# Substitutions in a minibinder against ribosome-binding factor A

The target is bacterial ribosome-binding factor A: MSPASHRHERVGEEIAHEINAMLAGELKDPRLEGSVIASEVRVQPDMKHARVFINVQGTNKEQSDAIKALEHASGYIRRELVERLQLRRVPELHFTLDLSQEHVERIERLLKEMKKDKPSAAEQ

The starting binder is: SSEARRRAYNELLKDTLLRNYNTARRLIAEAREEGGGLAEELIRYLQRLARIYGRQYEWIEAEE

Predicted structure:
């Protein structure tokens, strides 16, 4: 991987860190008072857009409400990122639910089905 | 206080990251036992998740 591709990944990690710092007590929307975590930020190589993956413990409505609250706060979050990371420009933020745990659960079920159907079950 | 809230949030975040990291590692080991092309694709996905969770966990640890 080239140094340029590593740079946008590193910025993504920094953005995730700062968003979690804001979630820890600097965003006052009641829809964000629960367990809301920025688990990954993917920054495009041209630095114009970033997808922010949000893990929310709660119902589908609570998950949707958390995304809406973050979208509402997006301008504030971007201004804070400029100041905290001293960036000339901060990518446009696109907040998305982190479904990785649902994907992981499906992977677990798939692996269990593969083990059950294997003809050579006696093998380790 | 805001410092206490921040510490409690960071503990929640670390617990979540660690739990997800350990689950991903366990499933990687299980997928390696199965083998094959599908298992290789699952492993790459799980390795990406584990790397992300682990690096964020370590960053928070280093700041404490």
């Amino acid at each position: 991987m080239s140094p340029a591709s590593h740079r946008h990944e590193r910025v993504g990690e920094e953005i995730a860190h700062e968003i979690n710092a804001m979630l820890a007590g600097e965003l006052k929307d009641p829809r964000l008072e629960g367990s809301v975590i920025a688990s990954e930020v993917r920054v495009q190589p041209d630095m114009k857009h970033a997808r922010v993956f949000i893990n929310v413990q709660g119902t589908n409505k609570e998950q949707s409400d958390a995304i809406k609250a973050l979208e509402h706060a997006s301008g504030y979050i971007r201004r804070e990122l400029v100041e905290r990371l001293q960036l000339r420009r901060v990518p446009e933020l696109h907040f998305t639910l982190d479904l990785s745990q649902e994907h992981v659960e499906r992977i677990e079920r798939l692996l269990k089905e593969m083990k059950k159907d294997k003809p050579s079950a006696a093998e380790q | 206080s805001s410092e206490a809230r921040r510490r409690a949030y960071n503990e929640l975040l670390k617990d979540t990251l660690l739990r997800n990291y350990n689950t991903a590692r366990r499933l990687i080991a299980e997928a390696r036992e199965e083998g094959g092309g599908l298992a290789e694709e699952l492993i790459r996905y799980l390795q990406r998740l584990a790397r992300i969770y682990g690096r964020q966990y370590e960053w928070i640890e280093a700041e404490e």

All structures and binding effects described here are computational predictions, not measurements.

1. W59N likely makes the binder looser than its parent sequence, the starting design. On the binder's second helix, W59 lies against the target's helical residues E13, E14 and H17. The asparagine variant cannot be placed reliably, perhaps because this parent depends on the broad indole surface, which a small amide cannot supply. Tryptophan stays.

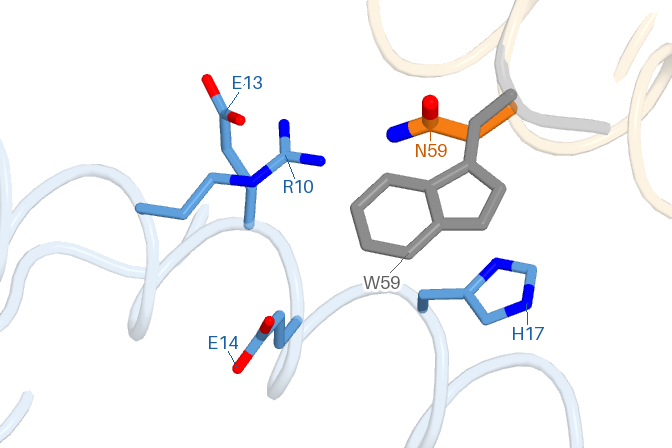
W59N laid onto the parent's pose, with the old side chain in gray, the new in orange, and target R10, E13, E14 and H17 in blue. Dashes in these pictures mark polar contacts in a single prediction; some don't hold up in repeat predictions, and the text doesn't count them.

2. As for E30W with W59G, the binder is predicted to end up binding worse. Binder E30, on the first helix, only grazes target L111, and the variant's pose is uncertain. Glycine removes the side chain at 59 and tends to destabilize helices, which may explain the loss, although E30W could contribute. Neither is kept.

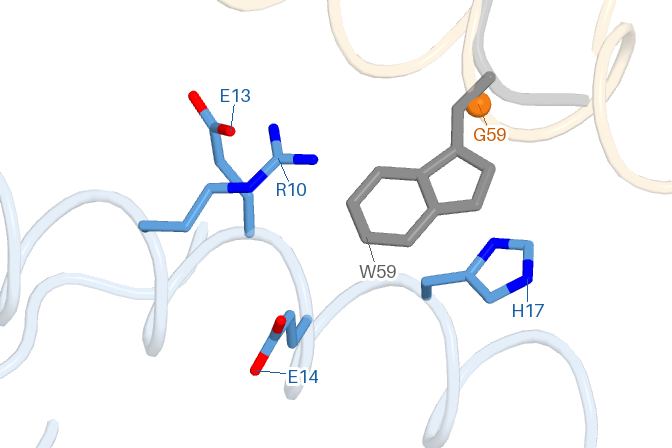
W59G overlaid on the parent's pose, beside target R10, E13, E14 and H17.

3. The computed result for R5I is weaker binding to the target. Binder R5, early in the first helix, merely brushes target A24 and G25, and the variant has no dependable bound model. Such marginal contacts do not explain the decline. The parent sequence stands.

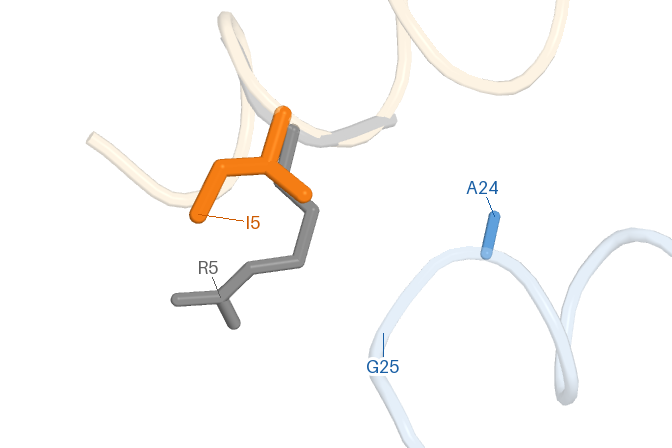
R5I overlaid on the parent's pose, near target A24 and G25.

4. With Y9R and N20H, both on the first helix, the binder is expected to hold the target less firmly. Binder Y9 rests against target N20, L23 and A24, and hydrogen-bonds to that asparagine and the V36 backbone. The binder's own N20 hydrogen-bonds to target Q101. The new contacts are unresolved, but flexible, charged arginine seems a poor match for a partly nonpolar site. Either substitution may be responsible, and both are dropped.

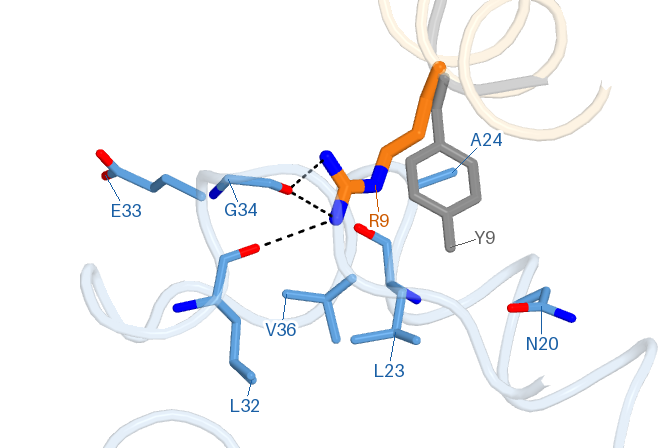
Y9R among target residues including N20, L23, A24 and V36.

5. R5M with E34W likely gives a looser binder than the parent sequence. At the end of the first helix, binder E34 lies against target M114 and K115 and engages K118 through a salt bridge and a backbone hydrogen bond. Tryptophan cannot form that salt bridge, but replacing R5 was already unfavorable in trial 3. With no trustworthy pose, the cause remains open, and the pair is set aside.

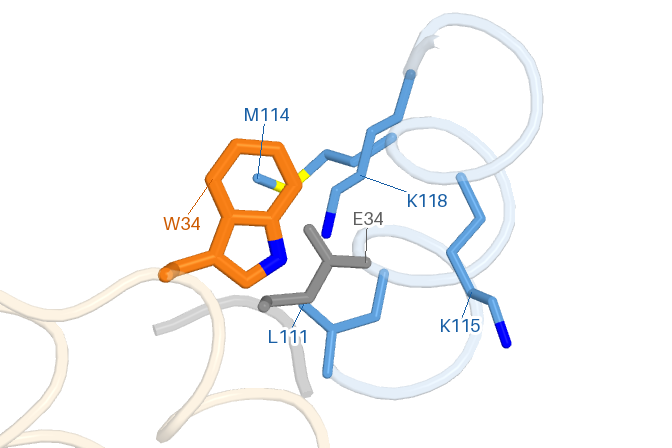
E34W with target L111, M114, K115 and K118.

6. As for Y9Q with W59E, the modelled binder ends up binding worse. No clear bound arrangement emerges once the rings facing target L23 and H17 are gone. Lost packing is a plausible cause, and glutamate at 59 may also be repelled by target E13 and E14. Neither substitution is carried forward.

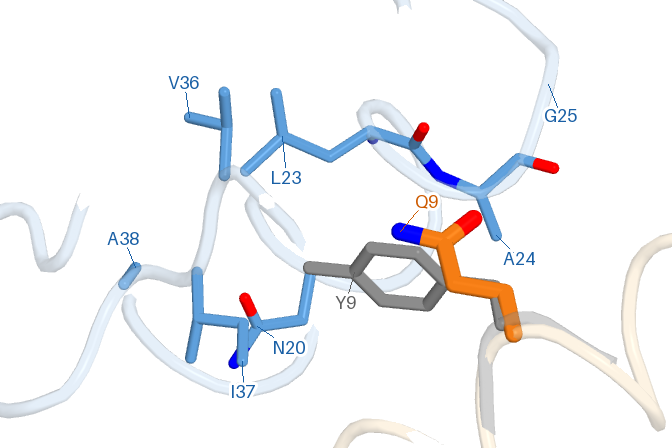
Y9Q overlaid on the parent's pose, with target residues including N20, L23, A24 and V36.

7. Weaker binding is computed for Y53T with W59H. On the second helix, binder Y53 hydrogen-bonds to target S100, which threonine is probably too short to reach. Histidine at 59 retains a ring but offers less surface than tryptophan. The variant's placement is too uncertain to support either explanation over the other, and the starting design remains the parent sequence.

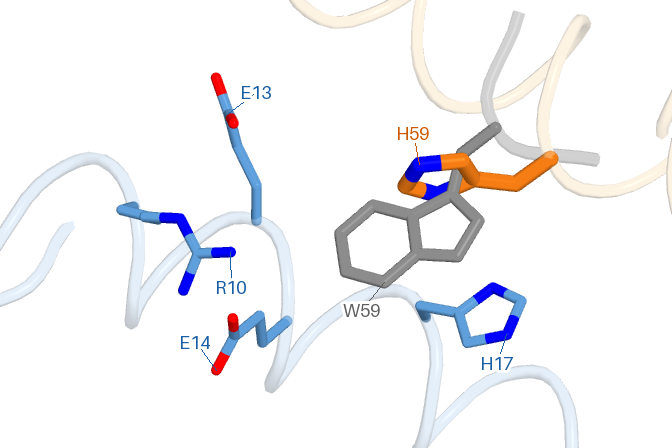
W59H with target R10, E13, E14 and H17.

8. With T23R, the binder is predicted to hold the target far more firmly. Binder T23, on the first helix, scarcely reaches target V104, whereas arginine lies against it and forms a salt bridge with target E108. Arginine appears to suit this target helix because its aliphatic stem covers the valine while its charged tip meets the glutamate one turn along. The gain comes despite the loss of a salt bridge between binder E33 and target K115. T23R enters the parent sequence.

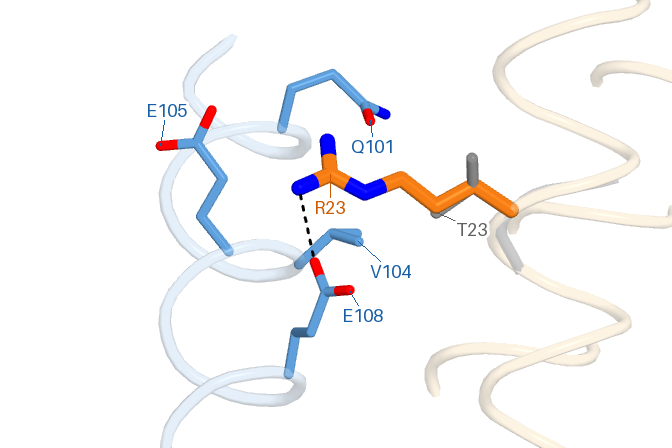
T23R with target Q101, V104, E105 and E108.

9. E34Y with W59T likely makes the binder neither tighter nor looser than the new parent sequence. Binder Y34 gives up the salt bridge to target K118, extends its packing from M114 to L111 and K115, and hydrogen-bonds to the K115 backbone. Binder T59 retains contact with target H17 but loses E13 and E14. A gain may offset a loss, or W59 may matter less once R23 is present. The pair is not adopted.

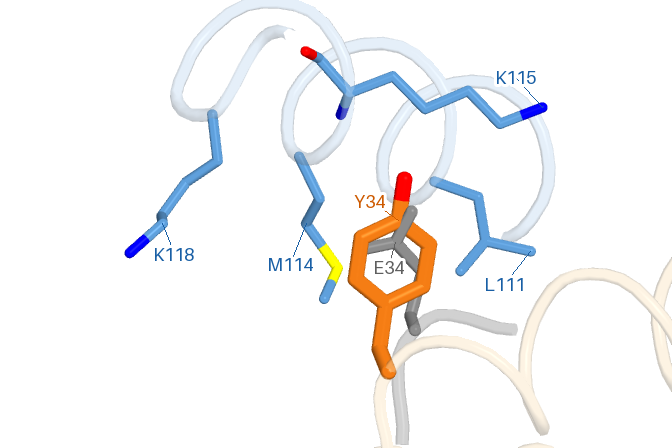
E34Y with target L111, M114, K115 and K118.

10. As for L27N, the binder ends up binding far worse in the prediction. Binder L27, one turn from R23, sits against target E108 and L111, while the asparagine variant finds no convincing pose. A polar amide probably cannot replace leucine's hydrophobic contact, and it is costly to bury without hydrogen-bond partners. Leucine is retained.

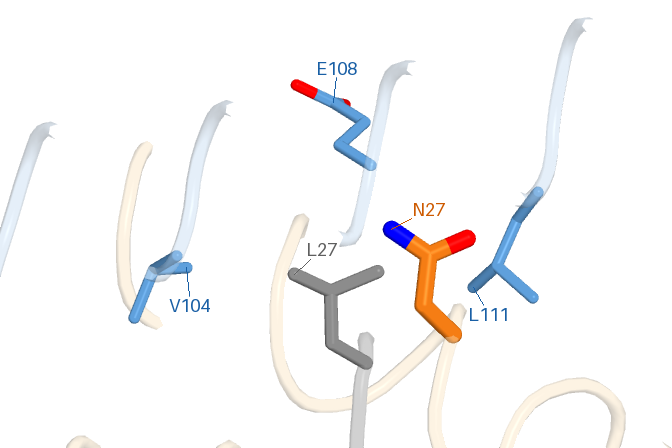
L27N with target V104, E108 and L111.

11. Tighter binding is computed for N20W with E34I. In the parent, binder N20 touches only target Q101, whereas tryptophan also reaches the strand residues S39 and N55. Binder I34 forfeits the salt bridge to target K118 but adds L111 and K115 to its contact with M114. Elsewhere, binder L38 shifts from target L110 to M114, and binder Y53 loses its hydrogen bond to target S100. Broader nonpolar packing plausibly explains the gain, though neither substitution can be credited alone. Both join the parent sequence.

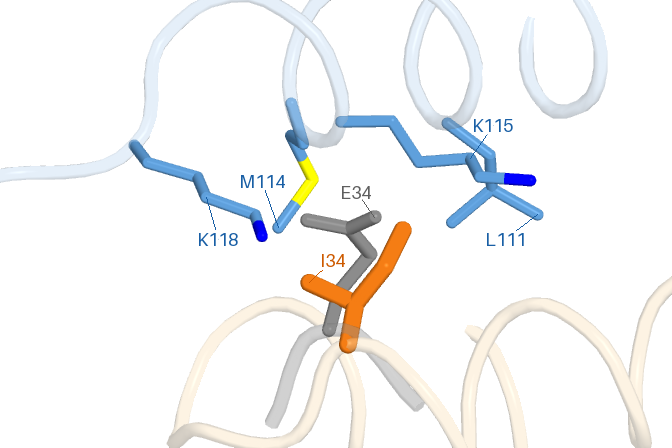
E34I with target L111, M114, K115 and K118.

12. With L12M and I52M, the binder is expected to hold the target about as firmly as before. On the first helix, M12 keeps leucine's contact with target S35 and adds I37. On the second, M52 rests against target E40 as isoleucine does. These exchanges preserve hydrophobic character, which may be why they matter little, and neither is kept.

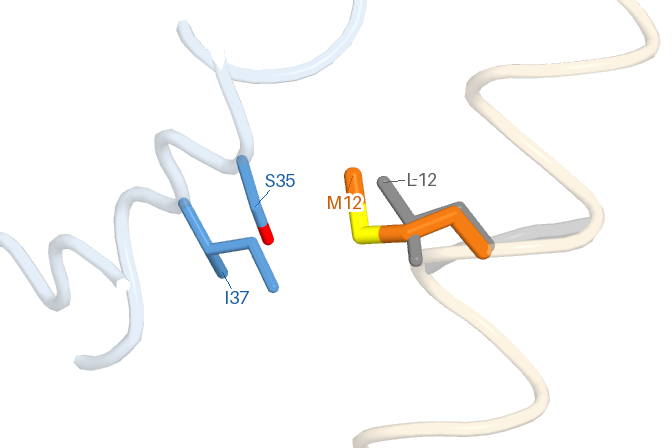
L12M with target S35 and I37.

13. W59R likely leaves the binder neither tighter nor looser. Tryptophan covers target E13, E14 and H17 and, in this parent, hydrogen-bonds to H17. Arginine still lies against H17 and forms a salt bridge with E14. The charge pairing may compensate for lost packing, or the strengthened parent may rely less on this position. W59 remains.

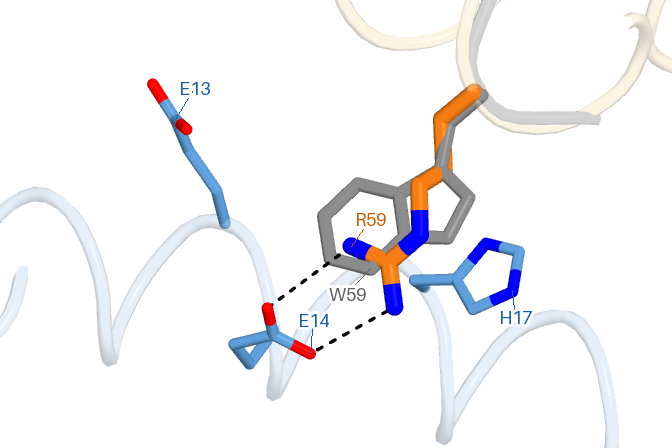
W59R with target E13, E14 and H17.

14. As for E63T, the binder is predicted to bind about as well as before. Near the end of the second helix, E63 both touches and hydrogen-bonds to target H17. Threonine keeps only the packing, and binder W59 also loses its hydrogen bond to H17, suggesting that these bonds contribute little. The parent sequence is unchanged.

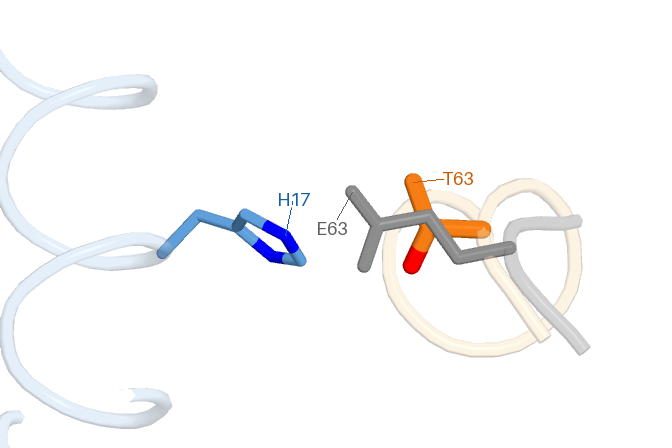
E63T with target H17.

15. The computed result for R51E is essentially unaltered binding. Neither arginine nor glutamate at this second-helix position makes a persistent contact with the target, which probably explains why a charge reversal is tolerated. R51 is kept.

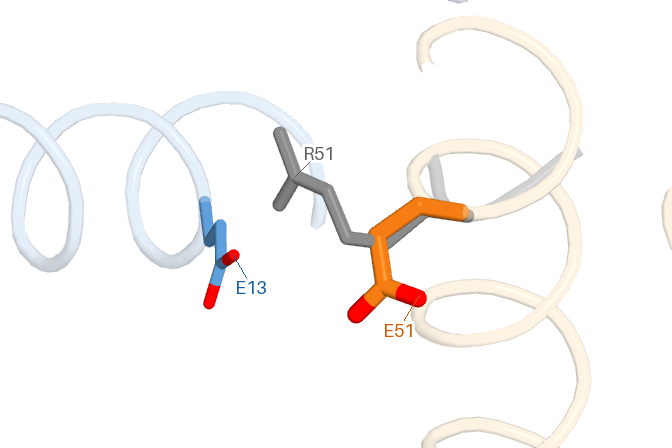
R51E with target E13.

16. With R6L, the modelled binder holds the target about as firmly as the parent sequence does. Binder R6, on the first helix, rests against target A24, which leucine only skims. That contact seems to carry little weight, and the substitution is not taken up.

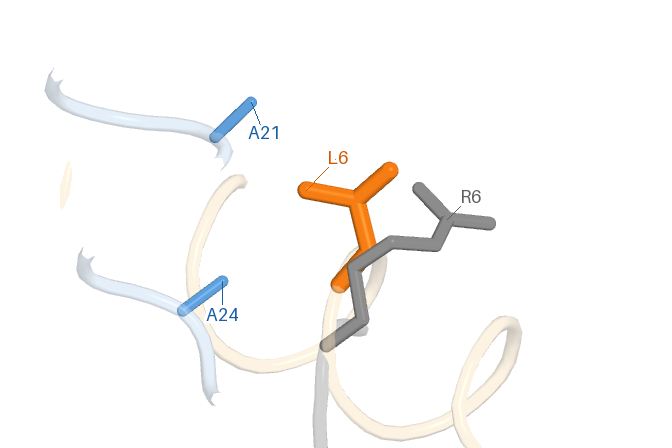
R6L with target A21 and A24.

The best design overall carries N20W, T23R and E34I. Its interface is modelled with confidence, and it is predicted to bind far better than the starting design.

Its sequence is: SSEARRRAYNELLKDTLLRWYNRARRLIAEAREIGGGLAEELIRYLQRLARIYGRQYEWIEAEE

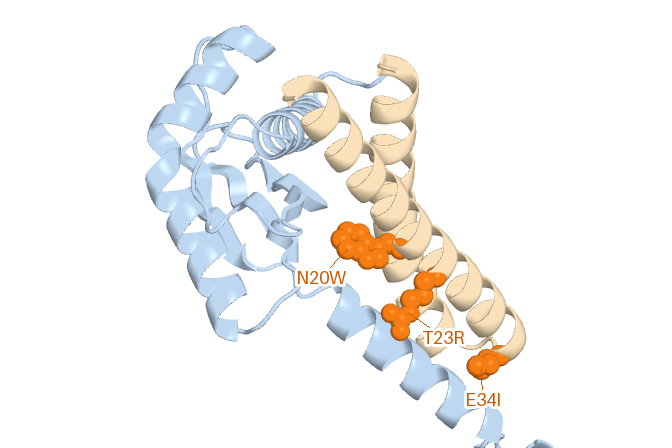
The whole final complex, with the target in pale blue, the binder in pale orange, and the N20W, T23R and E34I side chains as orange spheres.

The predictions favor, above all, close coverage of the target helix running through V104, E108, L111 and M114. The clearest preferences are arginine at binder position 23, spanning target V104 and E108, and hydrophobic leucine at 27. In the final model, binder R26 also pairs with target E108, while binder L42, Y45 and L46 cover target I107, although these positions are untested. A large aromatic at binder position 20 and an aliphatic side chain at 34 are favored as a pair.

Across the interface, the predictions support keeping binder Y9 against target N20, L23 and A24, with the caveat that it is only ever replaced alongside another residue. Binder position 59 is suited by tryptophan against target H17, and arginine serves about equally in the improved design. Binder positions 6, 12, 51, 52 and 63 tolerate the substitutions tried. The changes to avoid, on these predictions, are a small polar residue such as asparagine at 27 and, at least in the starting background, isoleucine at 5 or a small or acidic side chain at 59.